# Shaping a nanobody against ribosomal protein eS24

The starting design is a 122-residue nanobody (VHH) that cannot be placed reliably on its target, the small ribosomal subunit protein eS24 from Sulfolobaceae. Every structure and binding outcome here is a prediction, with no experimental measurement behind it.

Target sequence: MSQAQQIKVSDKAEALVENLKENKVIGRKEIKIKVYHIGSPTPSRADIRKAISSFIGAKEDLVVIRKINTGYGAGISEATIHVYSEKDVLSKFEPAHLVNRGNKAKTQGEASG

Starting binder: EVKLVESGGGLVQPGGSLRLSCAASGFNILFATMAWYRQTPGKQRDLVADIDINGNTNYGDSVKGRFTISRDNTKNTVYLQMNSLKPEDTAVYYCTADQFGLASDSGTGKSWGQGTQVTVSS

The two are predicted to dock like this:
Amino acid sequence: MSQAQQIKVSDKAEALVENLKENKVIGRKEIKIKVYHIGSPTPSRADIRKAISSFIGAKEDLVVIRKINTGYGAGISEATIHVYSEKDVLSKFEPAHLVNRGNKAKTQGEASG
Amino acid sequence: EVKLVESGGGLVQPGGSLRLSCAASGFNILFATMAWYRQTPGKQRDLVADIDINGNTNYGDSVKGRFTISRDNTKNTVYLQMNSLKPEDTAVYYCTADQFGLASDSGTGKSWGQGTQVTVSS
């Protein structure tokens, strides 16, 4: 893995790529990032998706944020991200609620959060 | 849009060295398999070297030990260091990118540069 490059997620948050795997059979990249947001709330899925899509040069609608875990009392989170080669593949392997998460339109969610 | 721009080709004497550069835009090379191919007139293009997203490299038999592929992620650029050049290395050298690894090796889904000429004069 190359030297870590900082990814600007928001004014107060930067991320580093921890791990990158590729499933060449289906055309998916699996990315784990660590997000540093000391003194700030955990960045939104939309912010992370936009930052990652810009960083790798992929369309936002091919990027799915699988989960975000924030450490207790720390301004450090870990996000697991899937990036697909095409929309049809993404639709086959990602549940619709994750695909729609972070899109406006949804008002009440299972995420009480 | 994906663009690959090769440079660094030229005329060199046998035994000499050249370094080719491939500047990429429109994507981050960390997330693609990058490769160099070469083609002589009337021949099929041959794989010279590649480097995958994990940094693993592979080389054609005729260049192994003489050529080195590398990348500089801060410049989004791939290099081919060519040492101990021989007249049979004379060819047009092409940079390629396979962003997701799904495409066939005959160019479907690969991005290609315009090529840079390397001539090794005897």
């Amino acid at each position: 893995m190359s030297q870590a490059q900082q990814i600007k997620v928001s004014d107060k948050a930067e991320a580093l790529v921890e791990n990158l795997k590729e499933n060449k059979v289906i055309g998916r990249k699996e990315i784990k990032i660590k997000v540093y947001h000391i003194g700030s709330p955990t960045p939104s899925r939309a912010d992370i998706r936009k930052a990652i899509s810009s960083f790798i040069g992929a369309k936002e609608d091919l990027v799915v944020i699988r989960k975000i875990n924030t450490g207790y009392g720390a301004g450090i989170s870990e996000a697991t991200i899937h990036v697909y080669s095409e929309k049809d593949v993404l639709s086959k392997f990602e549940p619709a609620h994750l695909v729609n998460r972070g899109n406006k339109a949804k008002t009440q969610g299972e995420a009480s959060g | 849009e994906v663009k690959l721009v090769e440079s660094g080709g030229g005329l060199v004497q046998p035994g000499g060295s050249l370094r080719l550069s491939c500047a990429a835009s429109g994507f981050n090379i960390l997330f693609a398999t990058m490769a160099w191919y070469r083609q002589t007139p009337g021949k099929q293009r041959d794989l010279v070297a590649d480097i995958d997203i994990n940094g693993n490299t592979n080389y054609g038999d005729s260049v192994k030990g003489r050529f080195t592929i590398s990348r500089d992620n801060t410049k989004n650029t791939v290099y081919l260091q060519m040492n101990s050049l021989k007249p049979e290395d004379t060819a047009v050298y092409y940079c390629t990118a396979d962003q997701f690894g799904l495409a066939s090796d005959s160019g479907t889904g690969k991005s290609w540069g315009q090529g840079t000429q390397v001539t090794v004069s005897s």

Residues are numbered sequentially along each chain, without an antibody numbering scheme.

## 1. L30F+F100I

L30F+F100I is predicted to enhance affinity greatly and becomes the running best. The binder now has a defined seat. In CDR1, F30 rests on target Q5, V17 and F55; in CDR3, I100 nestles among target E22, G27, R28, K29, Y84 and S85. These hydrophobic side chains plausibly anchor both loops, though neither can be credited alone.

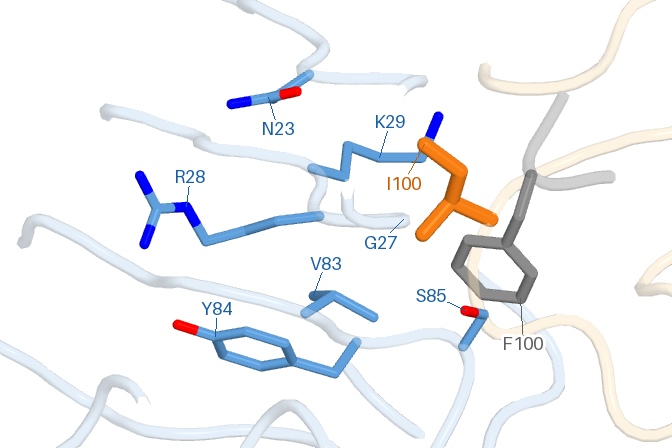
F100I, with the old side chain gray, the new one orange, and target residues including G27, R28, K29 and Y84 blue. Throughout, dashed lines are the polar contacts of just the one model drawn; the description keeps to bonds found in a majority of the models.

## 2. F31A

The F31A variant is modelled to engage the target more strongly than the running best, and is carried forward. In CDR1, phenylalanine meets target V17, L20, K29, I31, F55 and I56. Alanine keeps only target L20, F55 and a backbone hydrogen bond to K29, while binder Q99 gains a hydrogen bond to that lysine. Less bulk may let the loops settle better.

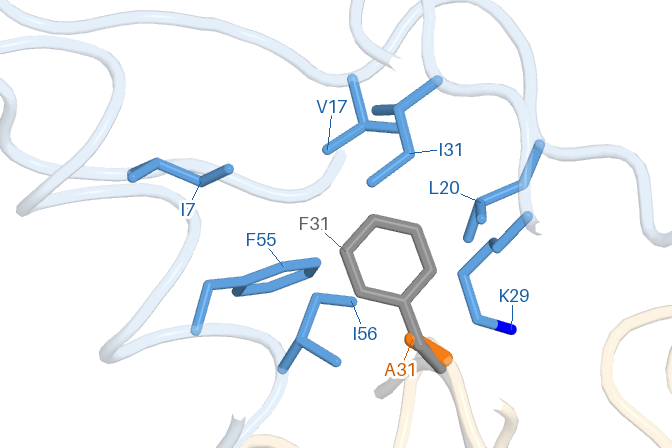
F31A beside target L20, K29, F55 and I56.

## 3. Q99M

For Q99M, predicted binding deteriorates sharply. In CDR3, glutamine hydrogen-bonds to target K29 and the backbone of I56, whereas methionine merely leans on I56. Losing the polar amide probably explains the cost, and Q99 stays.

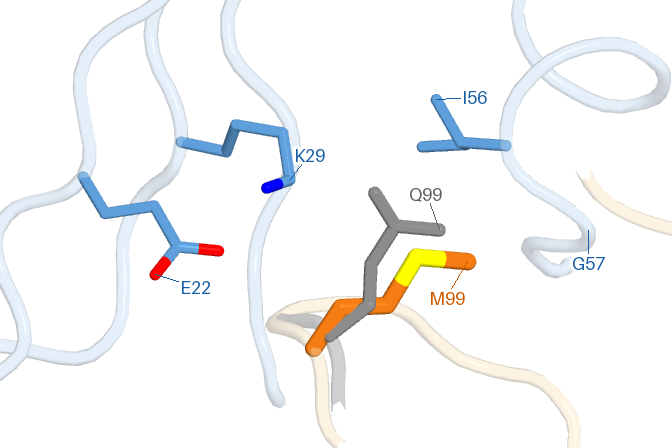
Q99M beside target E22, K29 and I56.

## 4. N54Y+Q99G

After N54Y+Q99G, computed binding moves upward, giving a new running best. In CDR2, N54 has no stable partner, but Y54 lies against target K21 and hydrogen-bonds to the backbone of E22. G99 gives up glutamine's bonds and only grazes the target.

Elsewhere, binder N28 gains a bond to target Q5, binder A31 reaches target I56, and binder I53 reaches target K21, while binder F30 leaves target V17 and F55. The gain may come from this resettling, with neither mutation isolated.

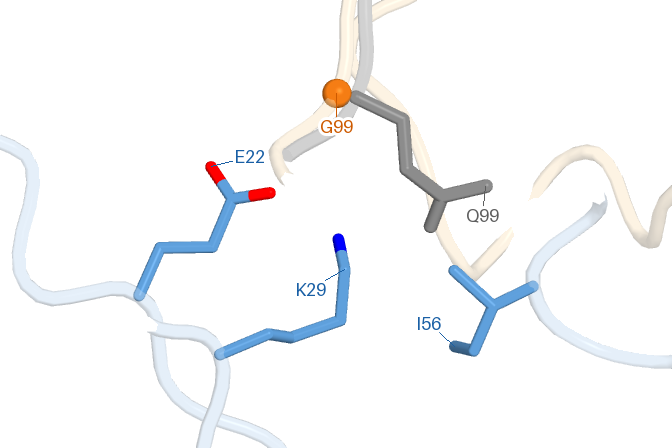
Q99G beside target E22, K29 and I56.

## 5. I100P

Built from the running best, I100P is predicted to be about as strong a binder, and is not kept. Proline retains packing on target E22, K24, G27 and R28 but not K29, Y84 or S85. Its backbone bond goes to target K29 instead of E22, and a new backbone bond from binder G101 to target S85 may offset the losses.

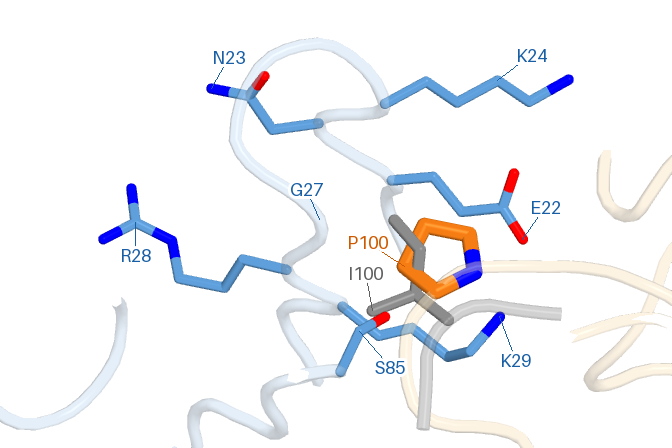
I100P beside target E22, K24, G27, R28 and K29.

## 6. A31W

For A31W, predicted affinity declines steeply. Tryptophan adds contacts with target I7, V17, L20 and I31, but binder N28 loses its bond to target Q5, and binder I53 and Y54 leave target K21. The large ring seems to gain its contacts at its neighbours' expense.

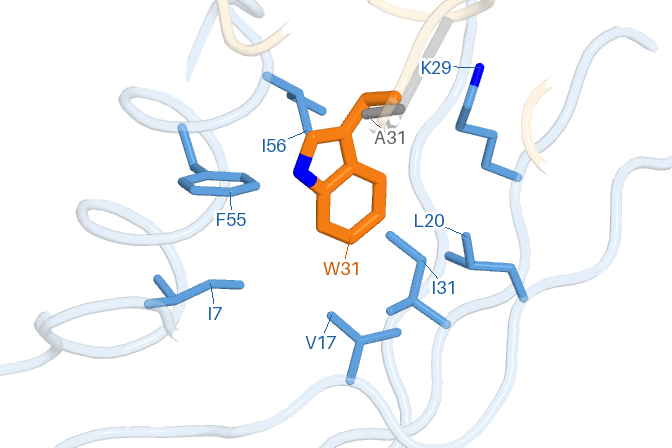
A31W beside target I7, V17, L20, I31 and F55.

## 7. G99N+S104T

G99N+S104T is a predicted affinity-reducing change. Asparagine restores hydrogen bonds to target K29 and the I56 backbone, while binder position 104 has no lasting contact either way. However, binder I100 loses its backbone bond to target E22 and its packing on K29, which may outweigh the new bonds.

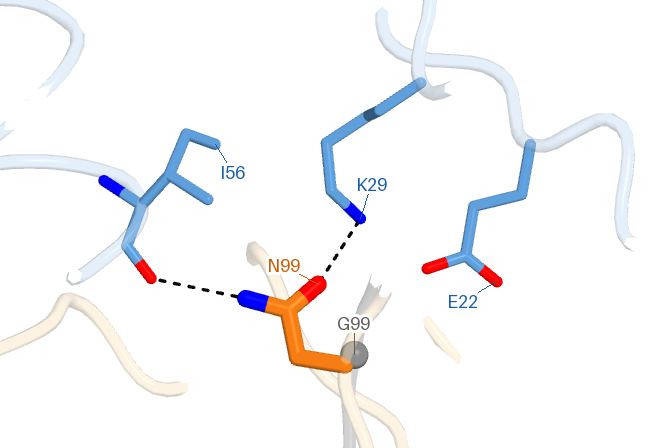
G99N beside target E22, K29 and I56.

## 8. I100Q+G101V

The I100Q+G101V variant is expected to engage the target far less strongly than the running best. Isoleucine's broad packing dwindles to glutamine brushing target S85. V101 grazes only target G57, and binder A103 loses its backbone bond to that residue. Added polarity at 100, added bulk at 101, or both may unseat CDR3.

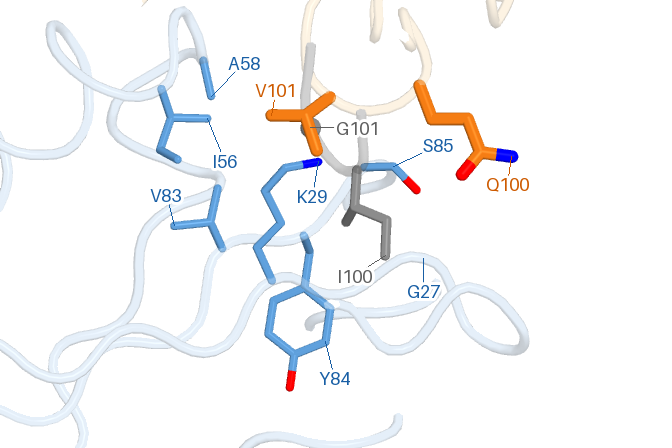
I100Q+G101V near target K29, Y84 and S85, with the old binder laid onto the new pose.

## 9. A31L+L102Y

For A31L+L102Y, modelled binding deteriorates greatly. Binder L31 reaches target L20 and I31, while Y102 rests on target G57 as leucine does. The binder shifts, and its I100 loses hold of target E22 and K24. Crowding at binder position 31 is a plausible cause, though the tyrosine may contribute.

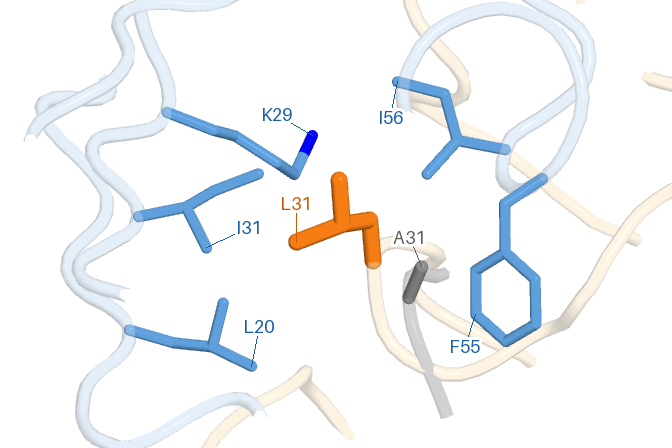
A31L beside target L20, K29, I31 and I56.

## 10. A31F

After A31F, predicted binding moves far downward. The restored phenylalanine adds contacts with target Q5, V17 and L20, but binder N28 again loses its bond to Q5. This single reversal supports the inference that a small residue fits best here, even facing a hydrophobic patch.

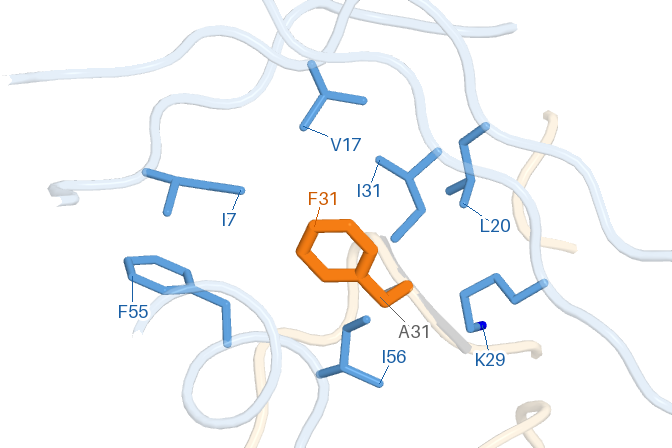
A31F beside target V17, L20, F55 and I56.

## 11. F30E+G101L

F30E+G101L is predicted to be much the weaker binder. Glutamate puts a charge where a ring meets target Q5, and leucine adds bulk where glycine skims target residues including A58, L62 and Y84. No reliable placement emerges, so contacts cannot tell which mutation does the harm.

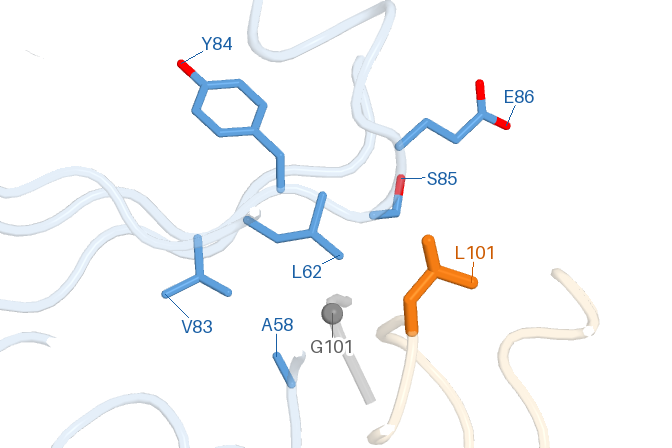
G101L beside target A58, L62, V83 and Y84.

## 12. I100L

For I100L, computed affinity declines. Leucine keeps the backbone bond to target E22 and the packing on E22, K24, G27 and R28, but loses K29, Y84 and S85. The side chains are isomers, so shape probably matters, and leucine lacks the new backbone bonds seen with proline.

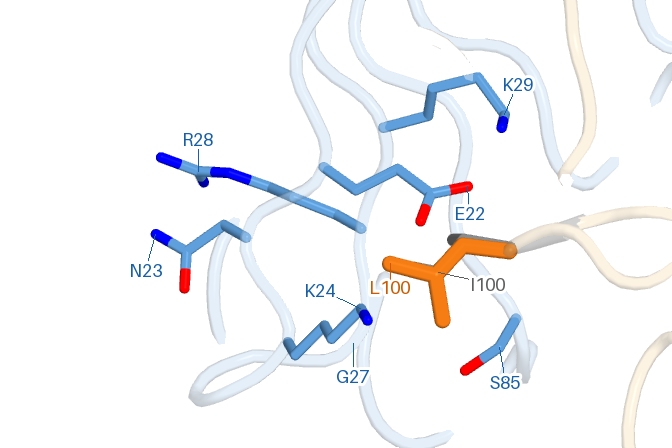
I100L beside target E22, R28, K29 and S85.

## 13. Y54N+I100P

Y54N+I100P is predicted to be roughly affinity-neutral, and the running best stands. Proline repeats its exchange of packing for backbone bonds, while N54 gives up target K21 and E22 and only brushes L20. Since I100P alone is also neutral, the tyrosine appears dispensable, at least alongside proline.

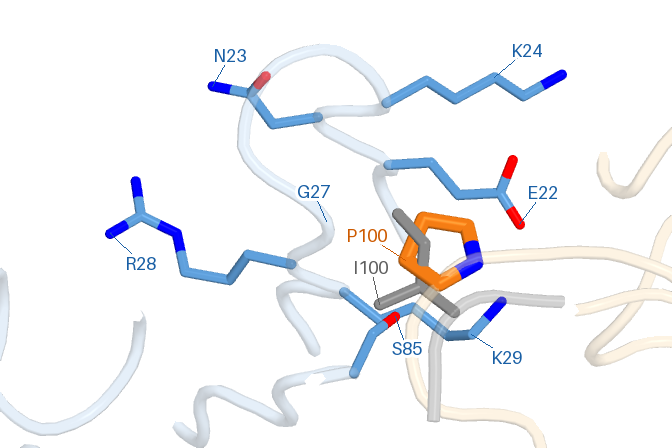
I100P among target E22, K24, R28, K29 and S85.

## 14. G26K+F27Y

The G26K+F27Y variant is modelled to engage the target less strongly than the running best. In CDR1, K26 hardly reaches target S54, while Y27 turns glancing contact into packing along target S54 to G57. Binder F30 also gains packing, but binder A31 leaves target F55, and the bonds from binder N28 and I100 to target Q5 and E22 disappear. Those losses may dominate.

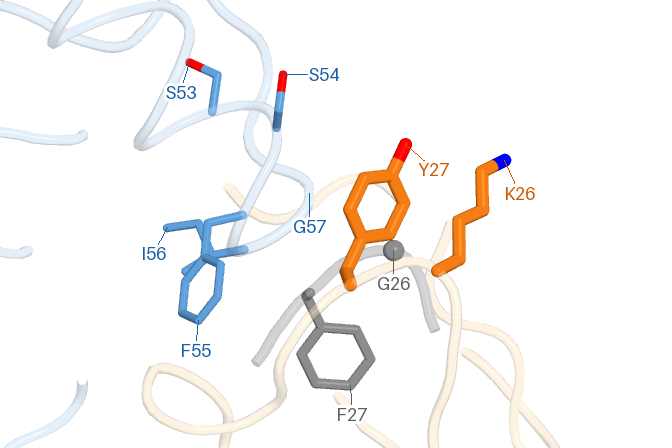
G26K+F27Y beside target S54, F55, I56 and G57.

## 15. Y54S+G101S

For Y54S+G101S, binding is expected to deteriorate. S54 loses tyrosine's contacts with target K21 and E22. S101 gains a bond to the backbone of target Y84, but binder I100 leaves that residue while gaining a backbone bond to target K29, and binder N28 loses target Q5. The new bonds apparently fail to repay the disruption.

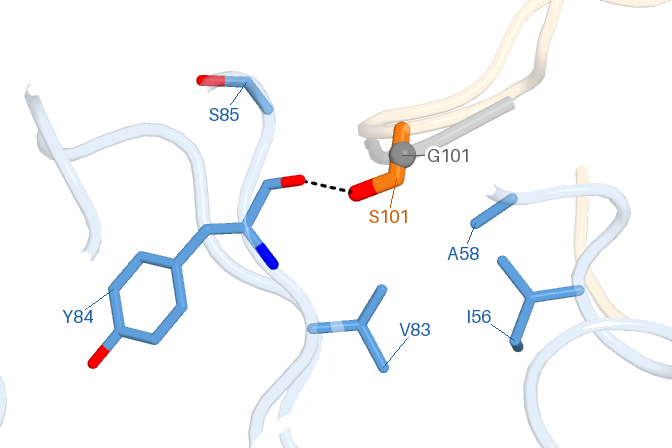
G101S beside target V83, Y84 and S85.

## 16. I53V+I100Q

After I53V+I100Q, computed binding drops sharply. The shorter V53 keeps target L20 and E22 but loses K21. Q100 touches target G27 and R28 and bonds to S85, yet loses E22, K24, K29 and Y84. Both variants carrying Q100 fare poorly, suggesting that an amide is ill-suited here, although neither isolates it.

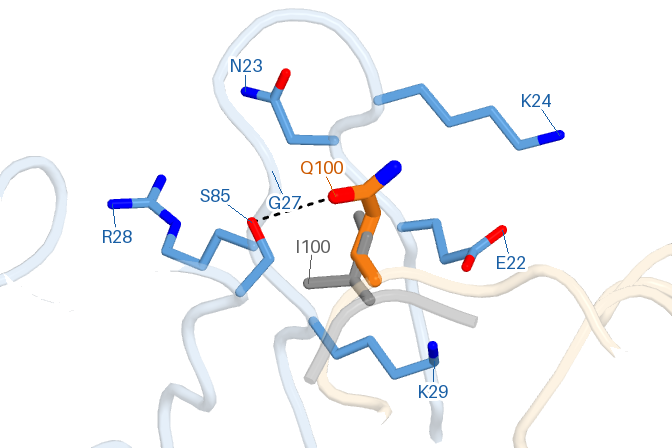
I100Q beside target G27, R28 and S85.

## 17. D52N+G99R

D52N+G99R is predicted to be a far weaker binder than the running best. Binder position 52 has no consistent target contact in either form. R99 bonds through its backbone to target K29 and also bonds to the backbone of target G57, but binder I100 loses its bond to target E22 and its packing on K24 and R28. As with N99, new bonds seem to come at the neighbour's expense.

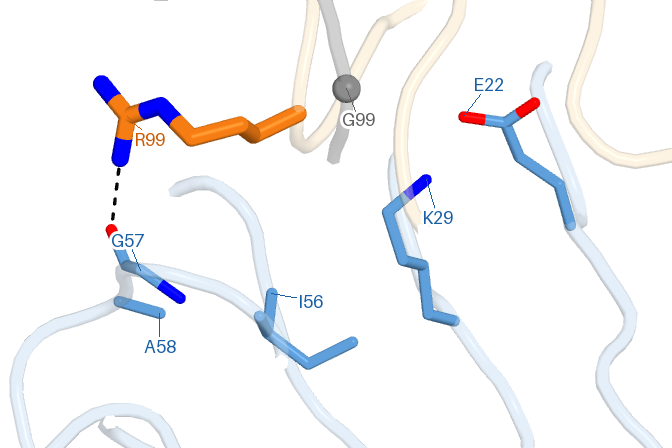
G99R beside target E22, K29 and G57.

## What the target wants

The overall best is variant 4, which carries L30F+F31A+N54Y+Q99G+F100I. It has a confidently modelled interface and is predicted to bind far better than the start.

Final binder: EVKLVESGGGLVQPGGSLRLSCAASGFNIFAATMAWYRQTPGKQRDLVADIDIYGNTNYGDSVKGRFTISRDNTKNTVYLQMNSLKPEDTAVYYCTADGIGLASDSGTGKSWGQGTQVTVSS

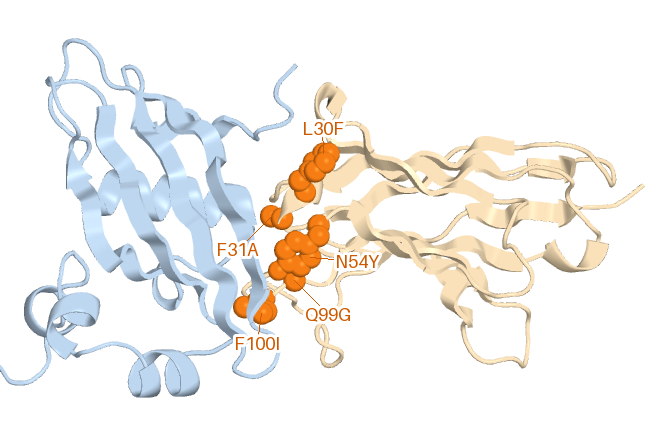
The final complex, with the target pale blue, the binder pale orange, and side chains that differ from the start as orange spheres.

In CDR1, the predictions favor a small alanine at 31, resting on target F55 and I56 and bonding through its backbone to K29. Binder N28 bonds to target Q5 and the F55 backbone, while the binder's aromatic F30 and framework N73 also meet Q5. In CDR2, hydrophobic I53 covers target L20 to E22, and its neighbour Y54 seems less essential.

In CDR3, they favor a nonpolar side chain at 100, where isoleucine spans from target E22 and K29 to Y84 and S85, and proline does about as well. Glycines at 99 and 101 are favored, though only on evidence from paired mutations, and binder L102 and the A103 backbone hold target G57. The predictions argue against bulk at binder position 31, methionine at 99, leucine or probably glutamine at 100, and added contacts that loosen this CDR3 anchor without compensating for it.